Client: The target is the excreted virulence factor EspC from Micromonospora: MPPPDGLTEDQLKVATDALRKDAKEWLRWSHTLYTASQTAAGLTLRGGEMCVLSEMIGLPDLYAAVKQQAAELALAGAATFLDVSDALILAARYYDESDQNARQRLTPR

The starting nanobody is: QVQLVESGGGLVQAEGSLRLSCLVSGDIAYYRYIGWYRQAPGKQREFVARINYFGDTEYADSVRGRFTISKDNSKKTLYLQMGSLQPEDTAVYYCRLEYDEDYWGQGTQVTVSS

A model of the two together, with the target as the first chain:
């Protein structure tokens, strides 16, 4: 029966490498959502694409409000994905530090 | 492979200004944070400022209002504009990129004379 924290150095390295690999993917996904947020924020509102009839019924204002809400949602998602990436990095660092502390036997004082 | 090269350090008089640059090389499309740290003689390395890829900035209390971090994506360069410099700002300033691992530059010396 292996000890509670008795994984081999190779098994621990594989686990922390996997955490870092996943963190990189979450960061990539965060970047994608951020780009989508910026793209949405830049759509048509500023291009002057509305005809007179649509302006009379308030379509530009409605489009602007919906677009802004979508951009804000995407940005919030991007921030959440960044937080997941950070948490995975912190977990990998925690295991690295715990393994080093276990190797360095605590001496009195 | 990521490399960071700082420049712009030097000797400046108190109340002066200086702009540090950090050139990022390598195939990096995104990152968690990029920023500046400093280490004064006989002291621990300390945080100065950082910016995430969204553009959100953070500053140490000791430099807030005096230093401004910014980036230029077309030049792949991070900047630190330092104003109202004081002798206690004397340190080696390091660029740090947080991606899959932490990457550090070689450091650039900033010396503020009174």
């Amino acid at each position: 029966m292996p000890p509670p924290d008795g994984l081999t150095e190779d098994q621990l390295k594989v686990a922390t490498d996997a955490l870092r690999k996943d963190a990189k993917e979450w960061l990539r996904w965060s970047h994608t959502l951020y780009t989508a947020s910026q793209t949405a924020a830049g759509l048509t509102l500023r291009g002057g694409e509305m005809c007179v009839l649509s302006e009379m019924i308030g379509l530009p204002d409605l489009y602007a409000a919906v677009k802004q809400q979508a951009a804000e949602l995407a940005l919030a998602g991007a921030a959440t994905f960044l937080d997941v990436s950070d948490a995975l990095i912190l977990a990998a660092r925690y295991y690295d530090e715990s393994d080093q502390n276990a190797r360095q036997r605590l001496t009195p004082r | 492979q990521v490399q960071l090269v700082e420049s712009g350090g030097g000797l400046v008089q108190a109340e002066g200004s200086l702009r540090l640059s950090c050139l990022v090389s390598g195939d990096i499309a995104y990152y968690r944070y990029i920023g500046w740290y400093r280490q004064a003689p006989g002291k621990q390395r300390e945080f100065v400022a950082r910016i995430n890829y969204f553009g959100d900035t953070e500053y140490a209390d000791s430099v807030r209002g005096r230093f401004t971090i910014s980036k230029d994506n077309s030049k792949k360069t991070l900047y630190l504009q330092m104003g109202s410099l004081q002798p206690e700002d004397t340190a080696v300033y390091y660029c740090r990129l947080e991606y899959d691992e932490d990457y550090w530059g070689q450091g650039t010396q900033v010396t503020v004379s009174s």

Consultant: Every structure and binding effect discussed here is a computational prediction, not a measurement.

Client: Numbering sequentially along each chain, is the nanobody with Arg32 to Ser, Tyr53 to Phe and Phe54 to Trp a stronger binder than the starting sequence?

Consultant: No, it is predicted to be weaker. Originally, Arg32 in CDR1 forms a salt bridge with target Asp86. In CDR2, Tyr53 hydrogen-bonds to target Ser30 and His31, and Phe54 rests against target Tyr34, Ala78 and Ala79. The candidate cannot be placed reliably, and no single substitution can be blamed.

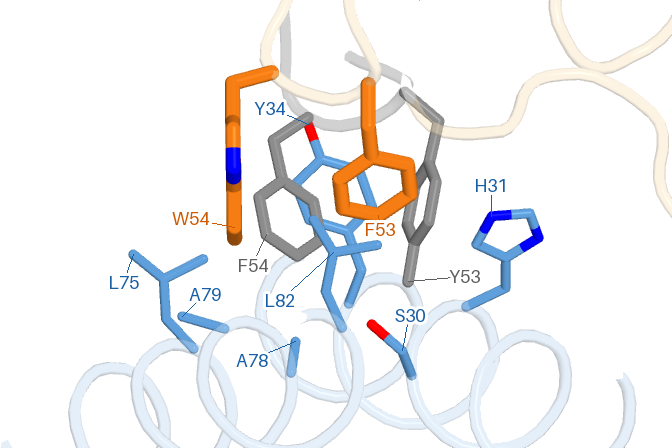
Phe54 to Trp and Tyr53 to Phe near target His31 and Tyr34, with old side chains gray, new ones orange and target residues blue. Each close-up shows one of several predicted models, with close polar atoms joined by dashes; the text follows the consensus of the predictions, so the two can differ.

Client: Would Asp100 to Leu, in CDR3, be worth keeping?

Consultant: Yes, predicted binding improves, so it enters the parent sequence. Asp100 pairs with target Lys24, whereas leucine lies against target Ala23, Lys24 and Ile89. Covering that largely nonpolar surface probably outweighs an exposed salt bridge. Other contacts shift too, with binder Tyr31 gaining a backbone hydrogen bond to target His31.

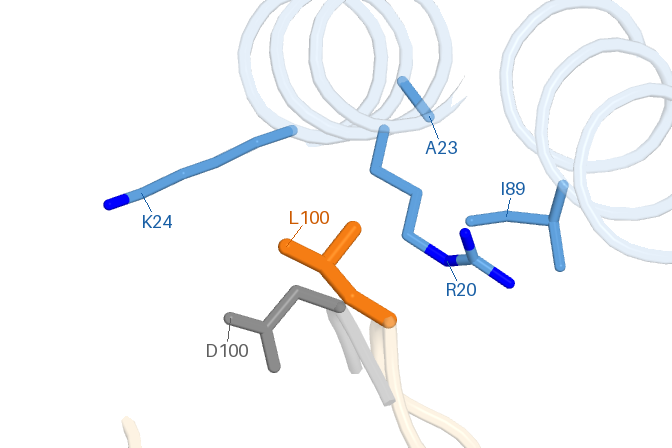
Asp100 to Leu beside target Ala23, Lys24 and Ile89.

Client: With Tyr30 to Leu, Arg32 to Leu and Leu100 to Val, is binding tightened or loosened?

Consultant: Seemingly neither, by prediction, so the parent sequence stands. Leu30 keeps tyrosine's partners, and Val100 meets target Arg20 and Lys24. Leu32 still touches target Asp86, but the salt bridge goes, as does binder Tyr33's hydrogen bond to that aspartate. Nonpolar packing may compensate.

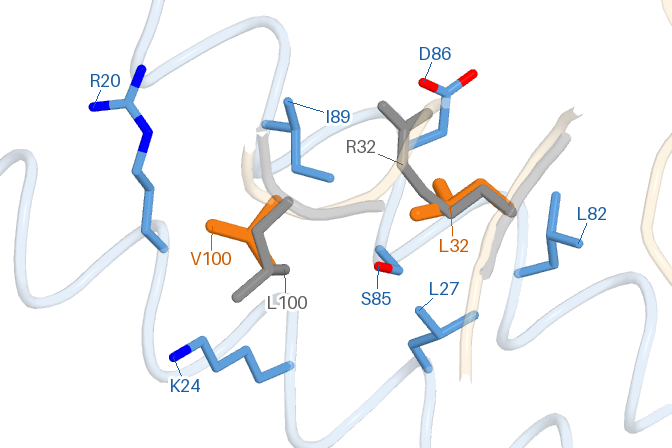
Arg32 to Leu and Leu100 to Val among target Lys24, Leu27, Asp86 and Ile89.

Client: Is the candidate with Arg32 to Tyr, Tyr53 to Leu and Asp102 to Ser stronger than the parent sequence?

Consultant: No, it is predicted to be far weaker, with no dependable bound structure. It gives up Arg32's salt bridge to target Asp86, Asp102's to target Arg93, and Tyr53's ring against target His31 and Tyr34. Any of these losses could matter.

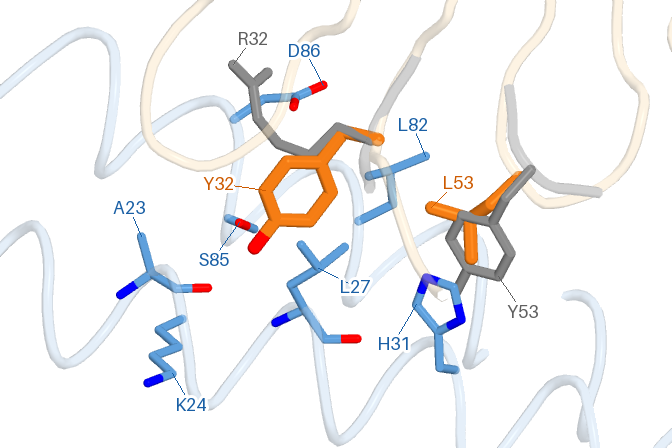
Arg32 to Tyr and Tyr53 to Leu, overlaid on the parent's pose, near target Leu27, His31 and Asp86.

Client: If Tyr99 to Ala were adopted in CDR3, would it be worth keeping?

Consultant: Yes, computed binding improves, and it joins the parent sequence. Tyrosine leans on target Leu27, while alanine only grazes target Ile89. The contacts don't explain the gain, though less bulk might help the loop settle.

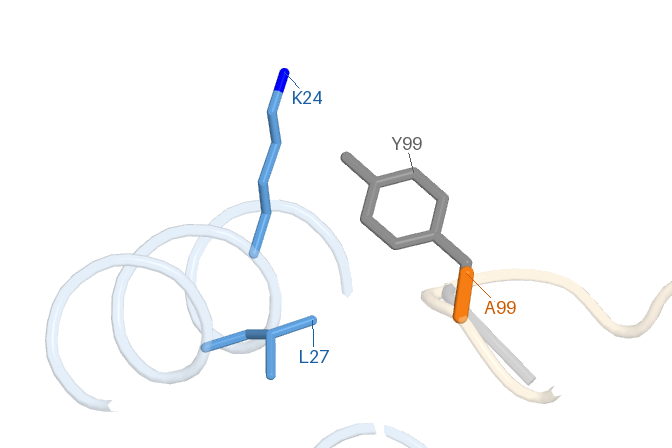
Tyr99 to Ala near target Lys24 and Leu27.

Client: Does Tyr30 to Thr, in CDR1, tighten or loosen binding?

Consultant: It loosens it, by the look of the prediction. Tyrosine spans target Leu27, Arg28 and His31, and threonine misses Arg28. Binder Phe54 also loses target Leu75. Since leucine retains the span, reach may matter more here than a ring.

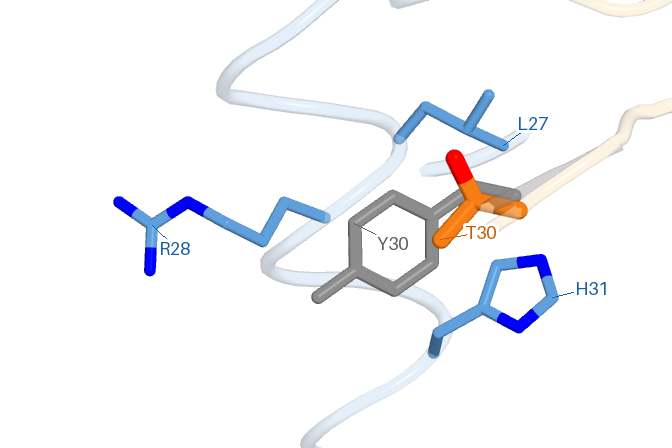
Tyr30 to Thr beside target Leu27, Arg28 and His31.

Client: Is the Tyr33 to Phe candidate a stronger binder?

Consultant: No, much weaker in the prediction. Tyr33, in CDR1, sits against target Leu82 and hydrogen-bonds to target Asp86. Phenylalanine lacks the hydroxyl and merely brushes Asp86. The hydroxyl appears important in this setting, although the earlier Leu32 candidate loses the same bond without a net cost.

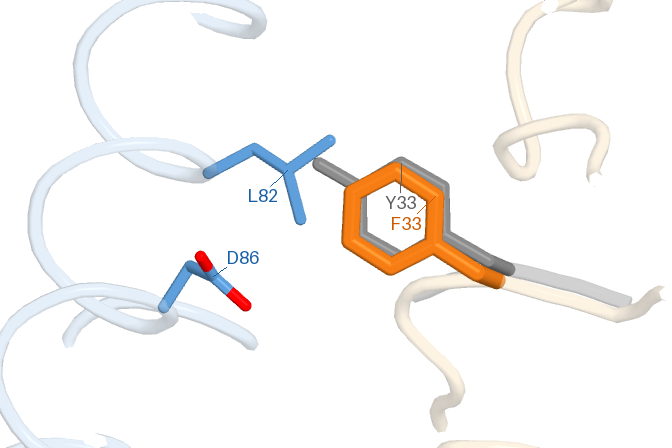
Tyr33 to Phe beside target Leu82 and Asp86.

Client: Would Asp102 to His, in CDR3, be worth adopting?

Consultant: No, expected binding declines sharply. Aspartate forms a salt bridge with target Arg93, which the mostly neutral histidine hardly reaches. The negative charge may be especially useful because binder Arg32 and Arg96 also lie near that positive residue.

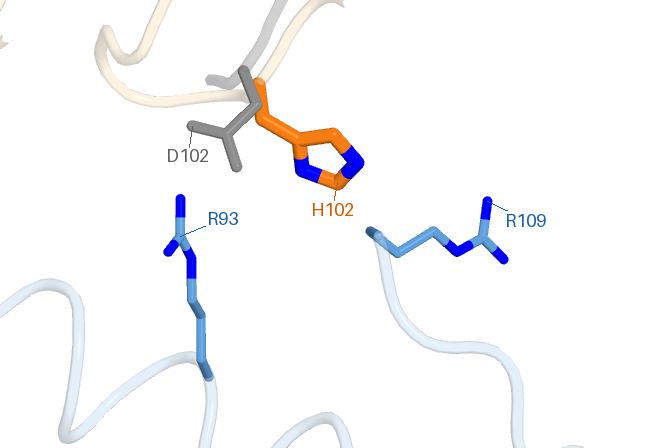
Asp102 to His with target Arg93 and Arg109.

Client: With Tyr53 to Phe, Phe54 to Met and Glu98 to Tyr, is binding tightened or loosened?

Consultant: Tightened, as modelled, and all three pass into the parent sequence. Phe53 loses tyrosine's hydrogen bonds but stays against target Ser30, His31 and Tyr34 and adds Leu82. Met54 keeps target Tyr34 and Ala79, exchanging Leu75 for Ala78. Position 98 has no lasting contact either way. Better nonpolar fit in CDR2 is plausible, but the credit cannot be divided.

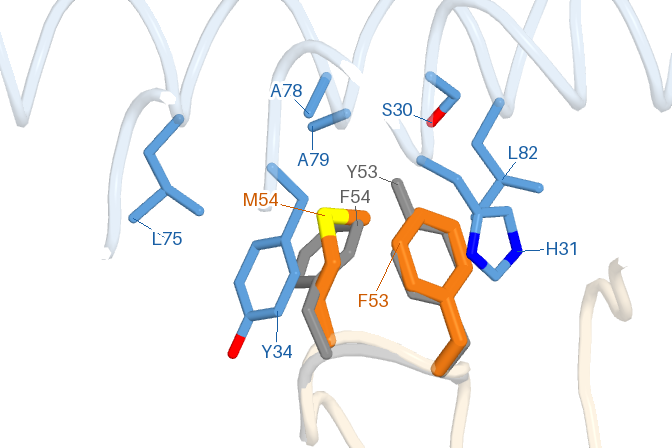
Tyr53 to Phe and Phe54 to Met among target His31, Tyr34, Ala78 and Leu82.

Client: Is the Phe53 to Leu candidate stronger than this parent sequence?

Consultant: No, it is computed to be far weaker, and its placement is uncertain. Leucine is also nonpolar, so the site between target His31, Tyr34 and Leu82 probably needs the broad, flat shape of a ring.

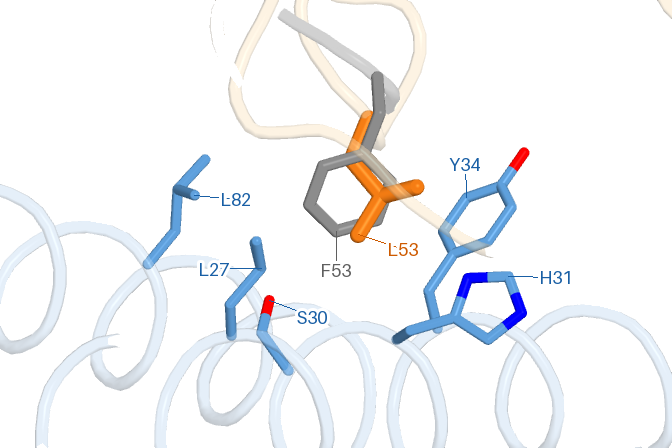
Phe53 to Leu among target His31, Tyr34 and Leu82.

Client: Would Phe53 to Gln, Arg96 to His and Ala99 to Phe be worth keeping together?

Consultant: No, predicted binding falls steeply, with no trustworthy arrangement to inspect. The candidate removes Arg96's charge from beside target Arg93, restores bulk at 99 and makes position 53 polar. Given the leucine result, losing the ring is a likely contributor.

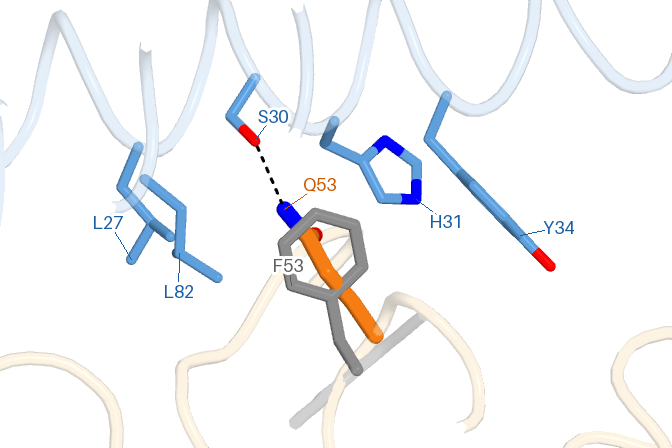
Phe53 to Gln near target Ser30, His31 and Tyr34.

Client: Does Tyr31 to Ile, in CDR1, tighten or loosen binding?

Consultant: Apparently neither, in the prediction, so Tyr31 stays. Both residues hydrogen-bond to target His31 through their backbone, which would explain why the swap matters little.

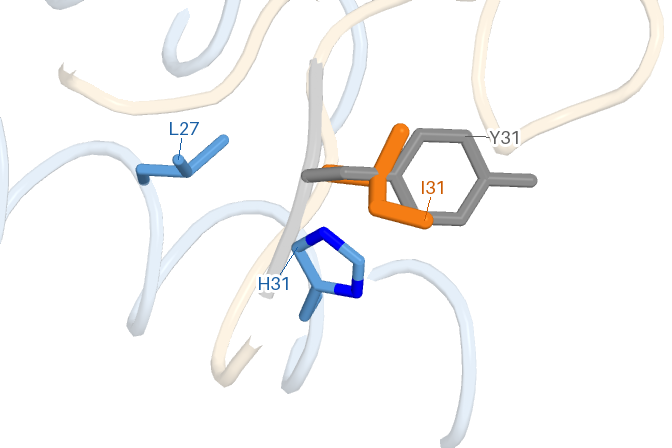
Tyr31 to Ile near target Leu27 and His31.

Client: Do Tyr31 to Phe, Phe53 to Trp and Tyr59 to Phe make a stronger binder?

Consultant: No, a far weaker one is predicted. Phe31 loses the backbone bond and only skims target Leu27 and His31. Trp53 keeps phenylalanine's partners, and position 59 has no stable contact before or after. The larger ring might displace CDR1, but these substitutions aren't separated.

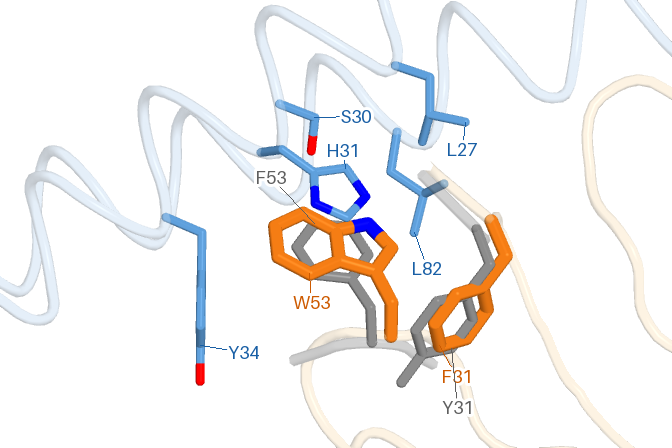
Phe53 to Trp and Tyr31 to Phe near target Leu27, His31 and Tyr34.

Client: If Tyr31 to Phe, Tyr33 to His and Phe53 to Met were adopted, would they be worth keeping?

Consultant: No, modelled binding declines greatly, and no convincing complex emerges. Both Tyr33's hydroxyl at target Asp86 and Phe53's ring at target Tyr34 disappear. Each loss looks costly alone, so either could contribute.

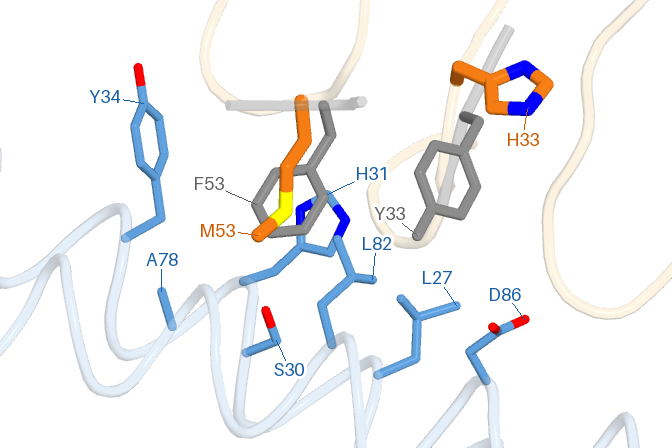
Phe53 to Met and Tyr33 to His near target Tyr34, Leu82 and Asp86.

Client: With Glu58 to Leu, in CDR2, is binding tightened or loosened?

Consultant: Seemingly neither, as computed, and the parent sequence is retained. Neither side chain engages the target consistently, so the charge probably has little bearing on the interface.

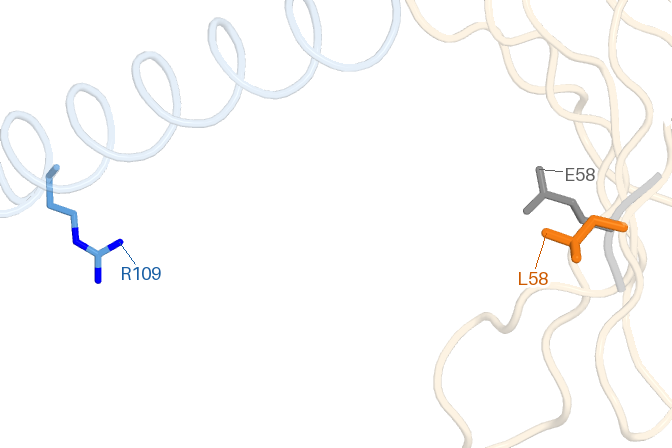
Glu58 to Leu with target Arg109.

Client: Is the candidate with Tyr31 to Met, Tyr59 to Phe and Arg96 to Lys stronger?

Consultant: No, it is predicted to be equivalent and isn't carried forward. Met31 preserves the backbone bond to target His31, and position 59 remains uninvolved. Lys96 no longer stays near target Arg93, but easing that repulsion brings no evident net gain.

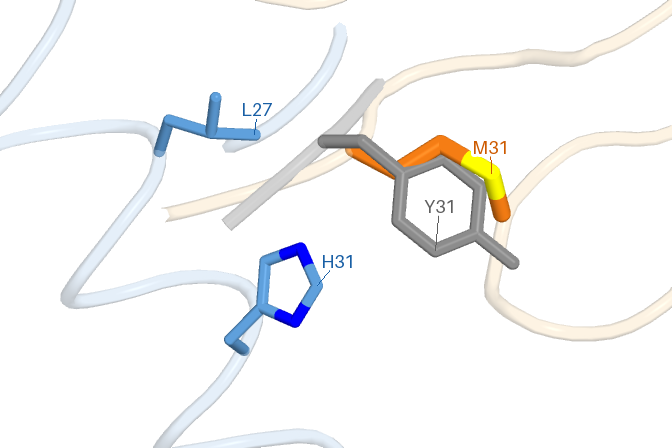
Tyr31 to Met near target Leu27 and His31.

Client: Which design is best overall?

Consultant: The one combining Tyr53 to Phe, Phe54 to Met, Glu98 to Tyr, Tyr99 to Ala and Asp100 to Leu. It is predicted to bind far better than the start, with a confidently modelled interface. Its sequence is: QVQLVESGGGLVQAEGSLRLSCLVSGDIAYYRYIGWYRQAPGKQREFVARINFMGDTEYADSVRGRFTISKDNSKKTLYLQMGSLQPEDTAVYYCRLYALEDYWGQGTQVTVSS

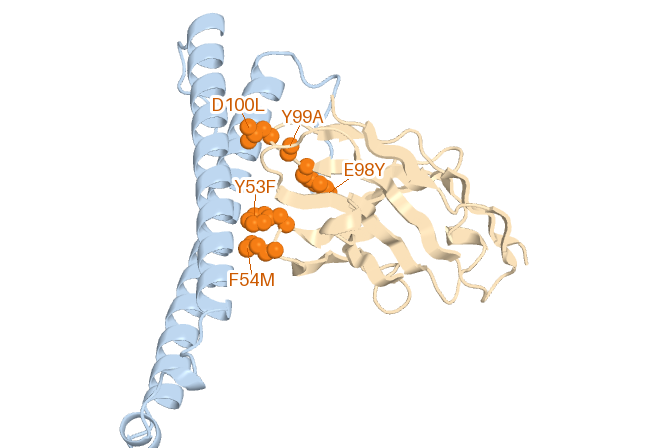
The whole final complex, with the target pale blue, the binder pale orange and side chains that differ from the start as orange spheres.

Client: What does this target want from a binder?

Consultant: The predictions favor nonpolar packing along its helices, supported by a few polar anchors. At binder position 53, that means a phenylalanine-sized ring against target His31, Tyr34 and Leu82, with a nonpolar neighbour such as Met54. They also favor leucine at 100 against target Ala23 and Lys24, a small residue at 99, and enough length at 30 to reach target Arg28.

The clearest anchors are Tyr33 to target Asp86 and Asp102 to target Arg93. Binder Arg32 also pairs with target Asp86, though leucine is tolerated there in one combination. Positions 58 and 31 look more permissive, provided 31 keeps its backbone bond.

The predictions argue against removing the ring at 53, the hydroxyl at 33 or the negative charge at 102, and against shortening 30 to threonine. Enlarging 53 to tryptophan is also suspect, though that evidence comes only from a combination.